Designing a minibinder against terminase

Target sequence, terminase: MTDTPTTPKAPTAPSDLARNGAGRKLWRDIAASGKYILRPDELRILHAACRCADKVVALGAKKAAIEAHPRFAELMMKGSMGQPVENPLQARVYKIDDDIRNQEVTLAGHLARLKLPDDDAGAGEQPRSVSARDAANSRWGKTG

Starting binder, 64 residues: NDEAEEELERAFEAFLKAMDKLEEDDDMSESEYLRARRELRKARAEYLKAVRKVEASSSSSSSS

Backbone model:
Amino acid sequence: MTDTPTTPKAPTAPSDLARNGAGRKLWRDIAASGKYILRPDELRILHAACRCADKVVALGAKKAAIEAHPRFAELMMKGSMGQPVENPLQARVYKIDDDIRNQEVTLAGHLARLKLPDDDAGAGEQPRSVSARDAANSRWGKTG
Amino acid sequence: NDEAEEELERAFEAFLKAMDKLEEDDDMSESEYLRARRELRKARAEYLKAVRKVEASSSSSSSS
């Protein structure tokens, strides 16, 4: 029996993550990639980040459905008395955008906390090979 | 056209509810998930159909 912990079993993605969703992809990229060994508290943080990723996608899908509404682009709509009123579809999208922003901030916070266990590997951030083009595009900040 | 707009509102809310169900129900069984996915596809199709009906109504005033 020569199995050392050099090839650990990938932890199973939590069942509350969307099937074929962004949360399960993030889980695979971090917990199942073989690049990291996560402690139980780090797996809980990763789970929360994966839930945030799923929520961003779900909120984006809802936003897209509202934006497809024929009356979405109208700044004002007819009220019940014929007077112009602020378009309630745009107000729903503004709230969704705020919710997405909050989820993205929370997600980034969770991912930043996951980097803390790698301090003893020096700074915890990889040089340019993983996050090249930081100034032009932060891949995590742009997509997630 | 009031009928098309009523249908649009119903289909819009049904589509949003179907998306919420898939996102919020953490404890779905496999069969519940597959059913909810079918309902989502159906609700999306009905929503898009209702959108086209309303768009056709609003554009008919400028067509011949």

All structures and outcomes here come from computation, not from laboratory measurement.

The binder lays two helices against a target helix bearing A58, A61, K62, A65 and I66. At one end of this site lie the target's H69, P70 and R71, in a loop, with L89 and R92 nearby. At the other end lies a target loop bearing D16 and R19. Each candidate edits the baseline, meaning the best binder so far, which is initially the starting design.

1. The first candidate is E5D+F12L+R37M. Binder E5 forms a salt bridge with target R71, F12 rests against target I66, H69 and L89, and R37 has no lasting contact. The result is a looser predicted binder than the baseline, which stands. The binder shifts, D5 loses the bridge, and L12 touches only target L89. Shortening either side chain could contribute, but their effects are not separated.

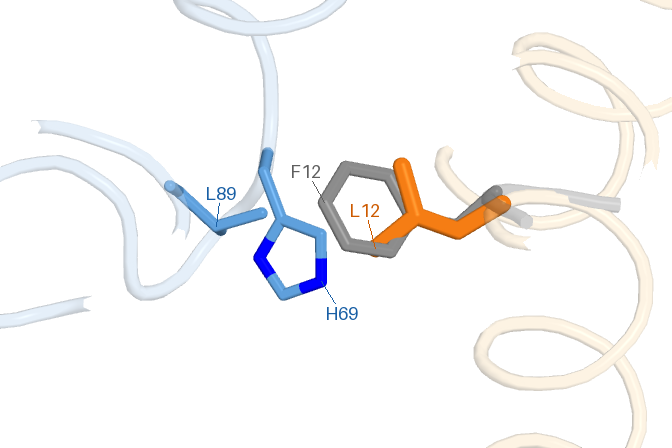
F12L near target H69 and L89, with the old binder laid onto the new pose, the old side chain gray, the new one orange and target residues blue. The close-ups each come from a single predicted structure, whose polar contacts are dashed; only those that persist from model to model count as bonds in the text.

2. L16D replaces a leucine in the binder's first helix that lies against target K62. For predicted binding the edit is harmful, and it is dropped. D16 pairs with target R92, but the binder moves, E13 loses its own bridge to that arginine, and M19 and E23 leave target A61 and A58. The new charge pair apparently cannot repay the lost packing.

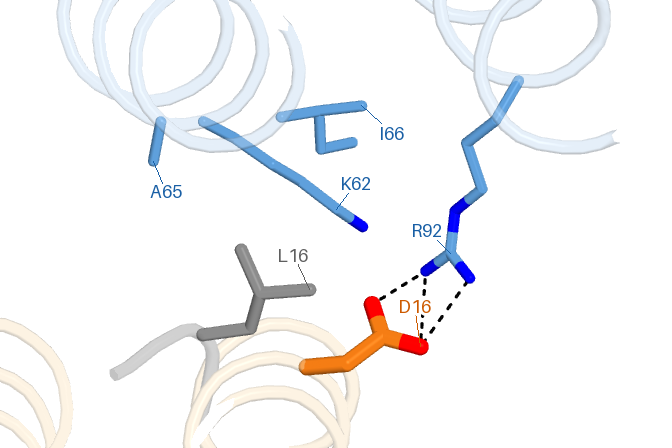
L16D among target K62, A65, I66 and R92.

3. E5D+F12N+V54A alters the bridge to target R71, the ring against target I66, H69 and L89, and a valine on target P70. Introduced together, these edits severely impair modelled binding, so the baseline stays. The binder cannot be placed reliably, leaving its contacts unknown. A polar asparagine in a largely nonpolar patch is one plausible cause.

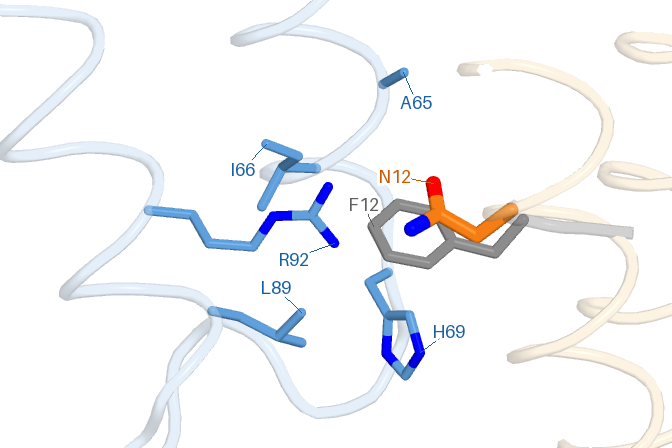
F12N laid onto the earlier pose, near target I66, H69 and L89.

4. Next comes L8Q+E13Y+D26E+E55N. Binder L8 touches target H69 and P70, E13 pairs with target R92, D26 pairs with target R51 while lying against target D16, and E55 touches target P70. Next to the baseline, this candidate is predicted to bind worse and is set aside. In a shifted pose, Q8, Y13 and E26 only graze the target, N55 has no steady partner, and E5 loses target R71. The cost may be spread over several weakened contacts.

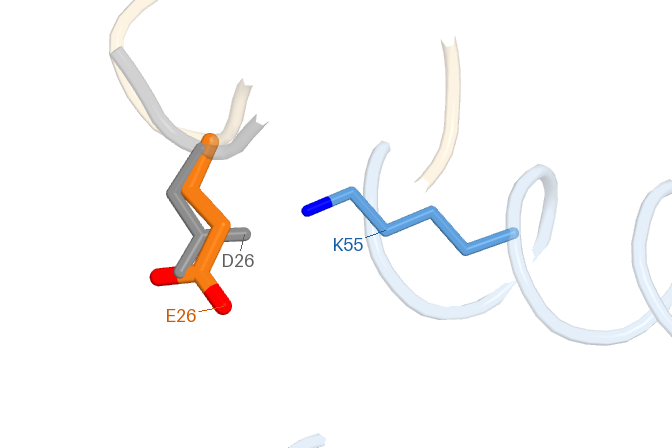
D26E beside target K55, with the old binder laid onto the new pose.

5. Y47H changes a tyrosine in the binder's second helix that rests on target A65 and hydrogen bonds to the backbone of target A65 and H69. The model says the edit greatly weakens the interface, and it is not kept. No dependable pose emerges. Histidine is shorter and lacks the hydroxyl, so it probably cannot reach the same backbone groups.

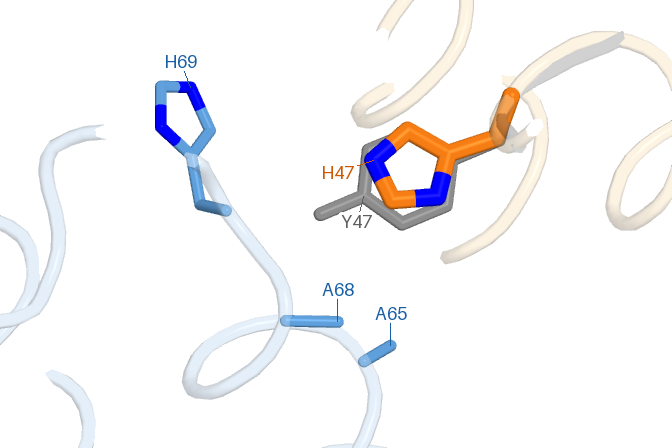
Y47H laid onto the earlier pose, beside target A65, A68 and H69.

6. V51I adds a carbon to a binder valine that touches target P70. Following this edit, predicted binding is enhanced, and the candidate becomes the baseline. I51 retains target P70 and also reaches target A68. The longer branch likely fills a small nonpolar gap without bringing in a polar group that needs a partner.

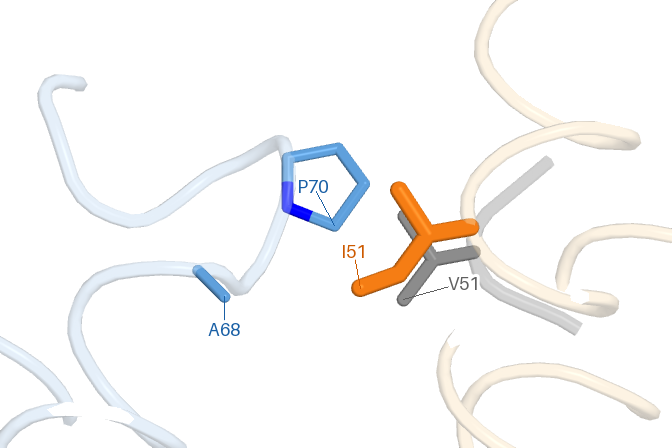
V51I beside target A68 and P70.

7. E5D+L8Y+Y33A edits the binder residues that pair with target R71, cover target H69 and P70, and lean on target R19, respectively. The resulting binder is predicted to be much looser than the baseline and is discarded. Its placement is uncertain. Tyrosine might crowd the target loop, while alanine would offer little surface to the arginine.

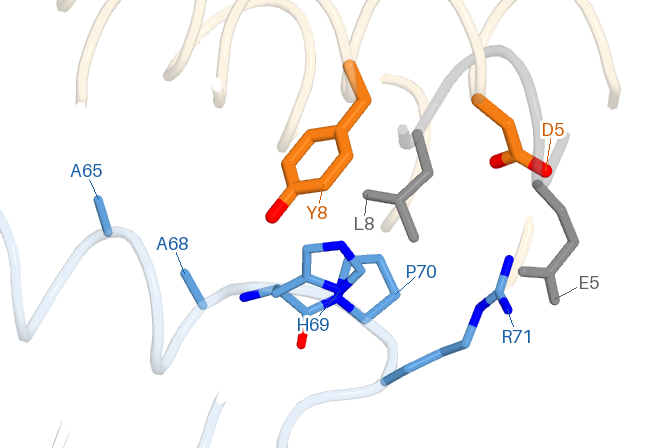
L8Y and E5D near target H69, P70 and R71.

8. E5K+E23G+I51V reverses the charge facing target R71, removes a side chain that meets target A58, and shortens the isoleucine on target A68 and P70. For computed binding the combination is very harmful, and the baseline holds. There is no trustworthy pose to inspect. Lysine may repel the arginine, and glycine, with its flexible backbone, may loosen the binder's first helix.

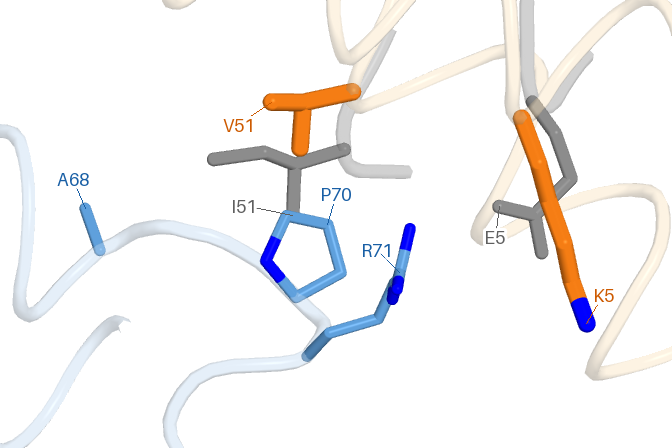
I51V and E5K near target A68, P70 and R71.

9. Consider D20N+S29L+Y47W+I51R. Binder D20 pairs with target K62, S29 grazes target R19, Y47 bonds to the target backbone, and I51 covers target A68 and P70. These edits strongly impair predicted binding and are dropped. N20 holds target K62 by a hydrogen bond alone, and L29 has no stable contact. W47 lies against target A65 and A68 without the backbone bonds, while R51 touches the same residues as isoleucine. Since packing persists, the lost backbone bonds and salt bridge are reasonable suspects.

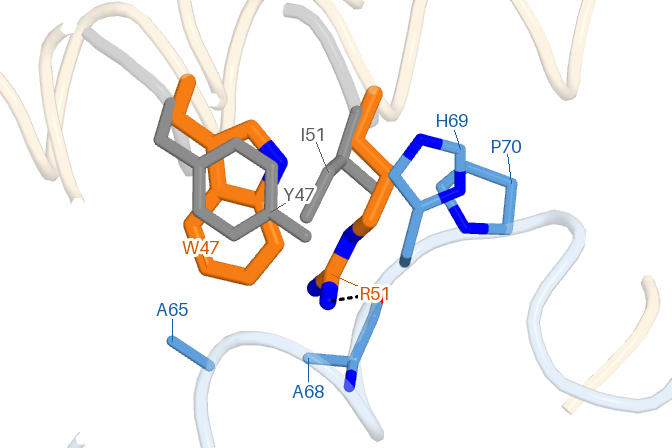
Y47W and I51R beside target A65, A68, H69 and P70.

10. Y47I puts a branched aliphatic side chain in place of the tyrosine bonded to the backbone of target A65 and H69. Compared with the baseline, the candidate is expected to bind far worse, so tyrosine stays. The binder finds no convincing placement. Histidine, tryptophan and isoleucine all lack tyrosine's hydroxyl, which suggests that neither a ring nor nonpolar bulk is sufficient here.

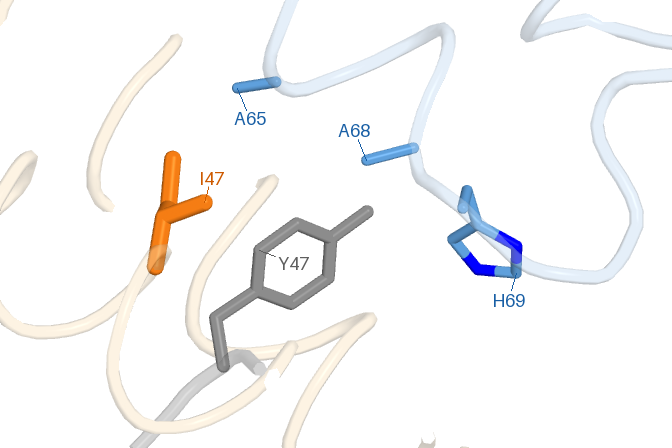
Y47I beside target A65, A68 and H69.

11. The next candidate is F12L+E30D+E55K. In the current baseline, F12 meets target I66, H69 and L89, E30 only brushes target R19, and E55 has no persistent contact. The model says the edits strengthen the interface, and all are carried forward. L12 settles on target A65, D30 forms a salt bridge with target R19, and L16 gains contact with target K62, while binder K55 has no steady partner. The bridge may explain the gain. F12L also appears in candidate 1, so its value may depend on the surrounding edits.

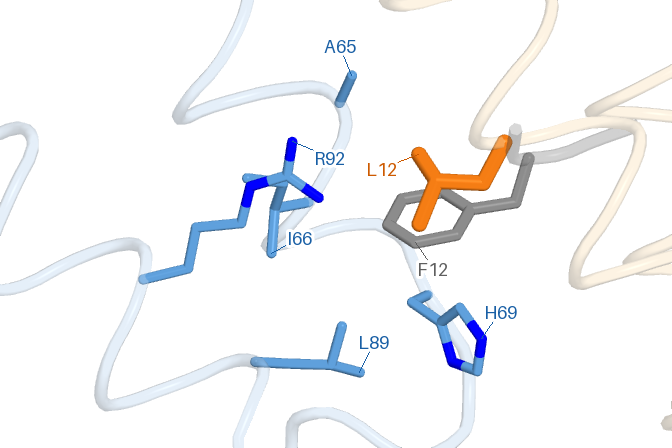
F12L among target A65, I66, H69, L89 and R92.

12. L8T+L16Y+E23Q+Y33F spans the site. Binder L8 covers target H69 and P70, L16 meets target K62, E23 now pairs with target K55 and K62, and Y33 leans on target R19. Following these edits, modelled binding is sharply reduced, and the baseline is unchanged. Without a reliable pose the cause is open, though glutamine cannot form glutamate's salt bridges and tyrosine may be too bulky at position 16.

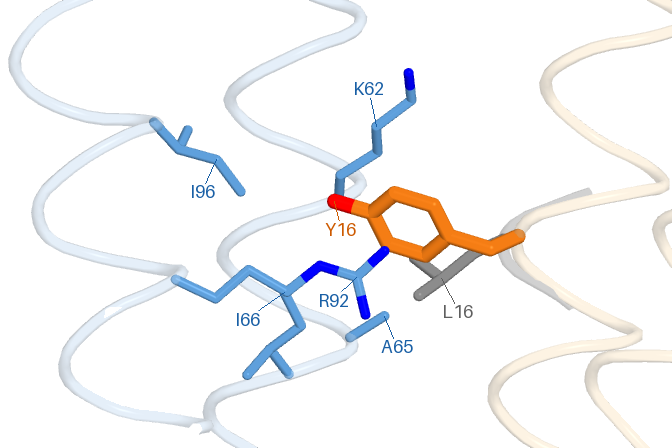
L16Y laid onto the earlier pose, near target K62, I66 and R92.

13. In D26Y+D27G+S58D+S62A, only binder D26 starts with a steady contact, lying against the like-charged target D16. The result is a tighter predicted binder and becomes the baseline. Y26, in the loop between the helices, spreads over target D16, L17, A18 and D54. G27 grazes target S15, binder D58 pairs with target R71, and binder A62 stays free. Binder M28 also gains a backbone hydrogen bond to target R19, and V54 meets target P70. Exchanging repulsion for packing probably helps, as may the added bridge, but no edit is tested alone.

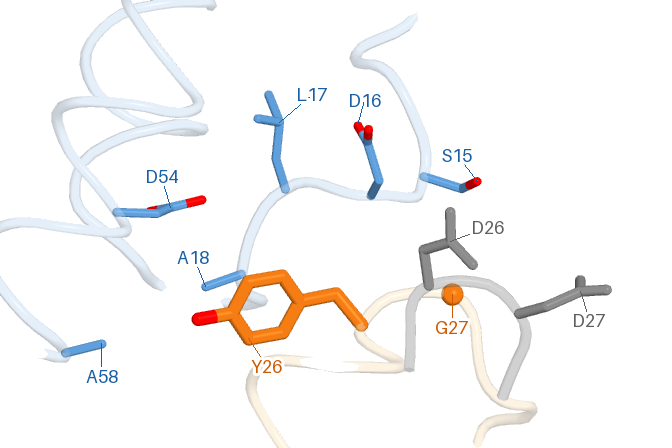
D26Y and D27G near target S15, D16, L17, A18 and D54.

14. L12T replaces the binder leucine resting on target A65. For predicted binding this is very harmful, and leucine is retained. T12 touches target H69 instead and the pose shifts, so that E23 loses its bridge to target K55 and Y26 leaves target D16 and L17. A larger nonpolar side chain here, leucine or phenylalanine, seems to help seat the helix and so support distant contacts.

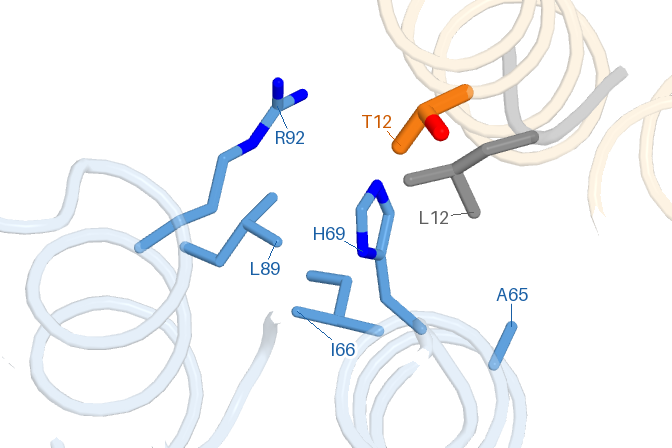
L12T among target A65, I66, H69 and L89.

15. Now take E5D+E23Q+Y26S+I51F. Binder E5 pairs with target R71 and E23 with target K55 and K62, while Y26 covers the patch around target D16, and I51 meets target A68 and P70. Together the edits greatly impair computed binding and are not adopted. The pose is unresolved. Lost charge pairing, a missing ring at position 26 or crowding at position 51 could each contribute.

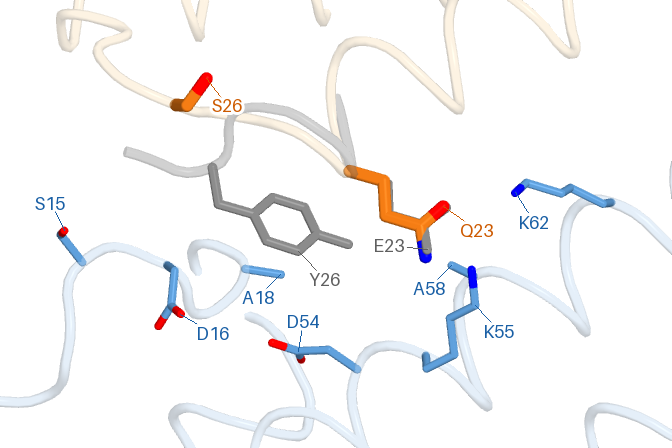
Y26S and E23Q laid onto the earlier pose, near target D16, A18, D54, K55 and K62.

16. E5Y+L16W+M19W+I51A changes the partner of target R71, the leucine on target K62 and I66, the methionine on target A61 and K62, and the isoleucine on target A68 and P70. Next to the baseline, this candidate is predicted to bind far worse and is rejected. Its contacts cannot be assigned with confidence. Tryptophans on neighbouring turns may hold the binder away from the target helix.

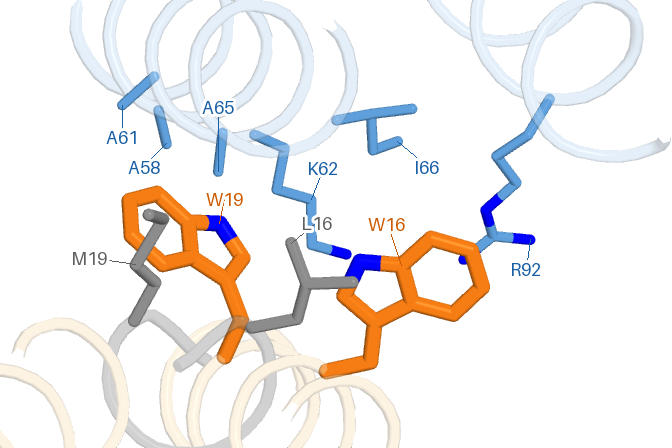
L16W and M19W near target A61, K62, A65 and I66.

17. E5K+D30E+D58I edits binder E5 and D58, both paired with target R71, and D30, paired with target R19. The model says the combination weakens the interface, so the baseline stands. E30 keeps its bridge, but K5 and I58 make no lasting contact, and Y26 slips off target L17 and A18. Leaving target R71 without its acidic partners is a likely cause.

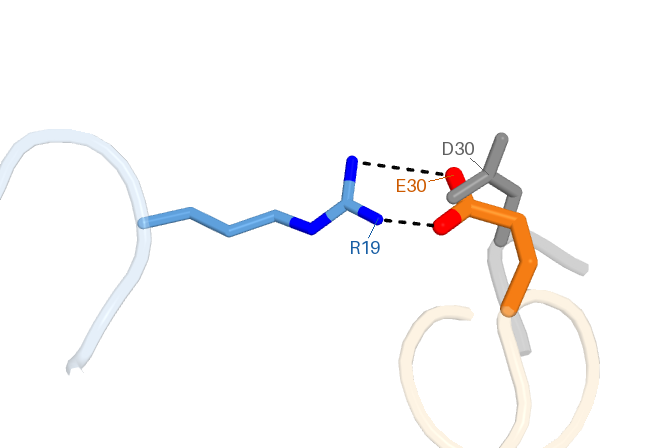
D30E beside target R19.

The best design overall is candidate 13, which carries F12L+D26Y+D27G+E30D+V51I+E55K+S58D+S62A. It is predicted to bind far better than the starting design, and its interface is modelled with confidence.

Final sequence: NDEAEEELERALEAFLKAMDKLEEDYGMSDSEYLRARRELRKARAEYLKAIRKVKASDSSSASS

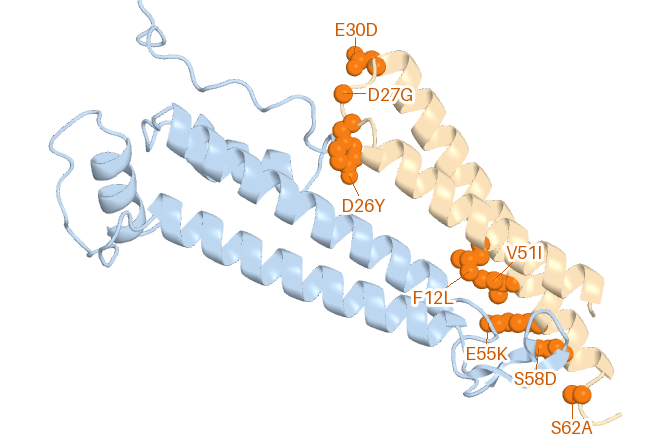
The whole final complex, with the target pale blue, the binder pale orange and side chains that differ from the start as orange spheres.

For this target, the predictions favor a nonpolar centre of moderately sized side chains. Binder L12, F15, L16 and M19 line the target helix, while L8, I51 and V54 gather around target P70. Single edits give the clearest evidence: leucine over threonine at 12, leucine over aspartate at 16, isoleucine over valine at 51, and tyrosine at 47, where it bonds to the target backbone.

Around that centre, the predictions favor acidic residues facing the target's basic ones: E5 and D58 for target R71, E13 for target R92, D20 and E23 for target K62, E23 also for target K55, and D30 for target R19. They also favor binder tyrosines at 26 and 33 against the target loop from D16 to R19. These preferences rest on combined edits and are less certain.

The predictions argue against small polar residues in the centre and against replacing binder Y47. More tentatively, they argue against large rings at binder positions 8, 16, 19 and 51, an acid beside target D16, and removing the charges that meet the target's lysines and arginines.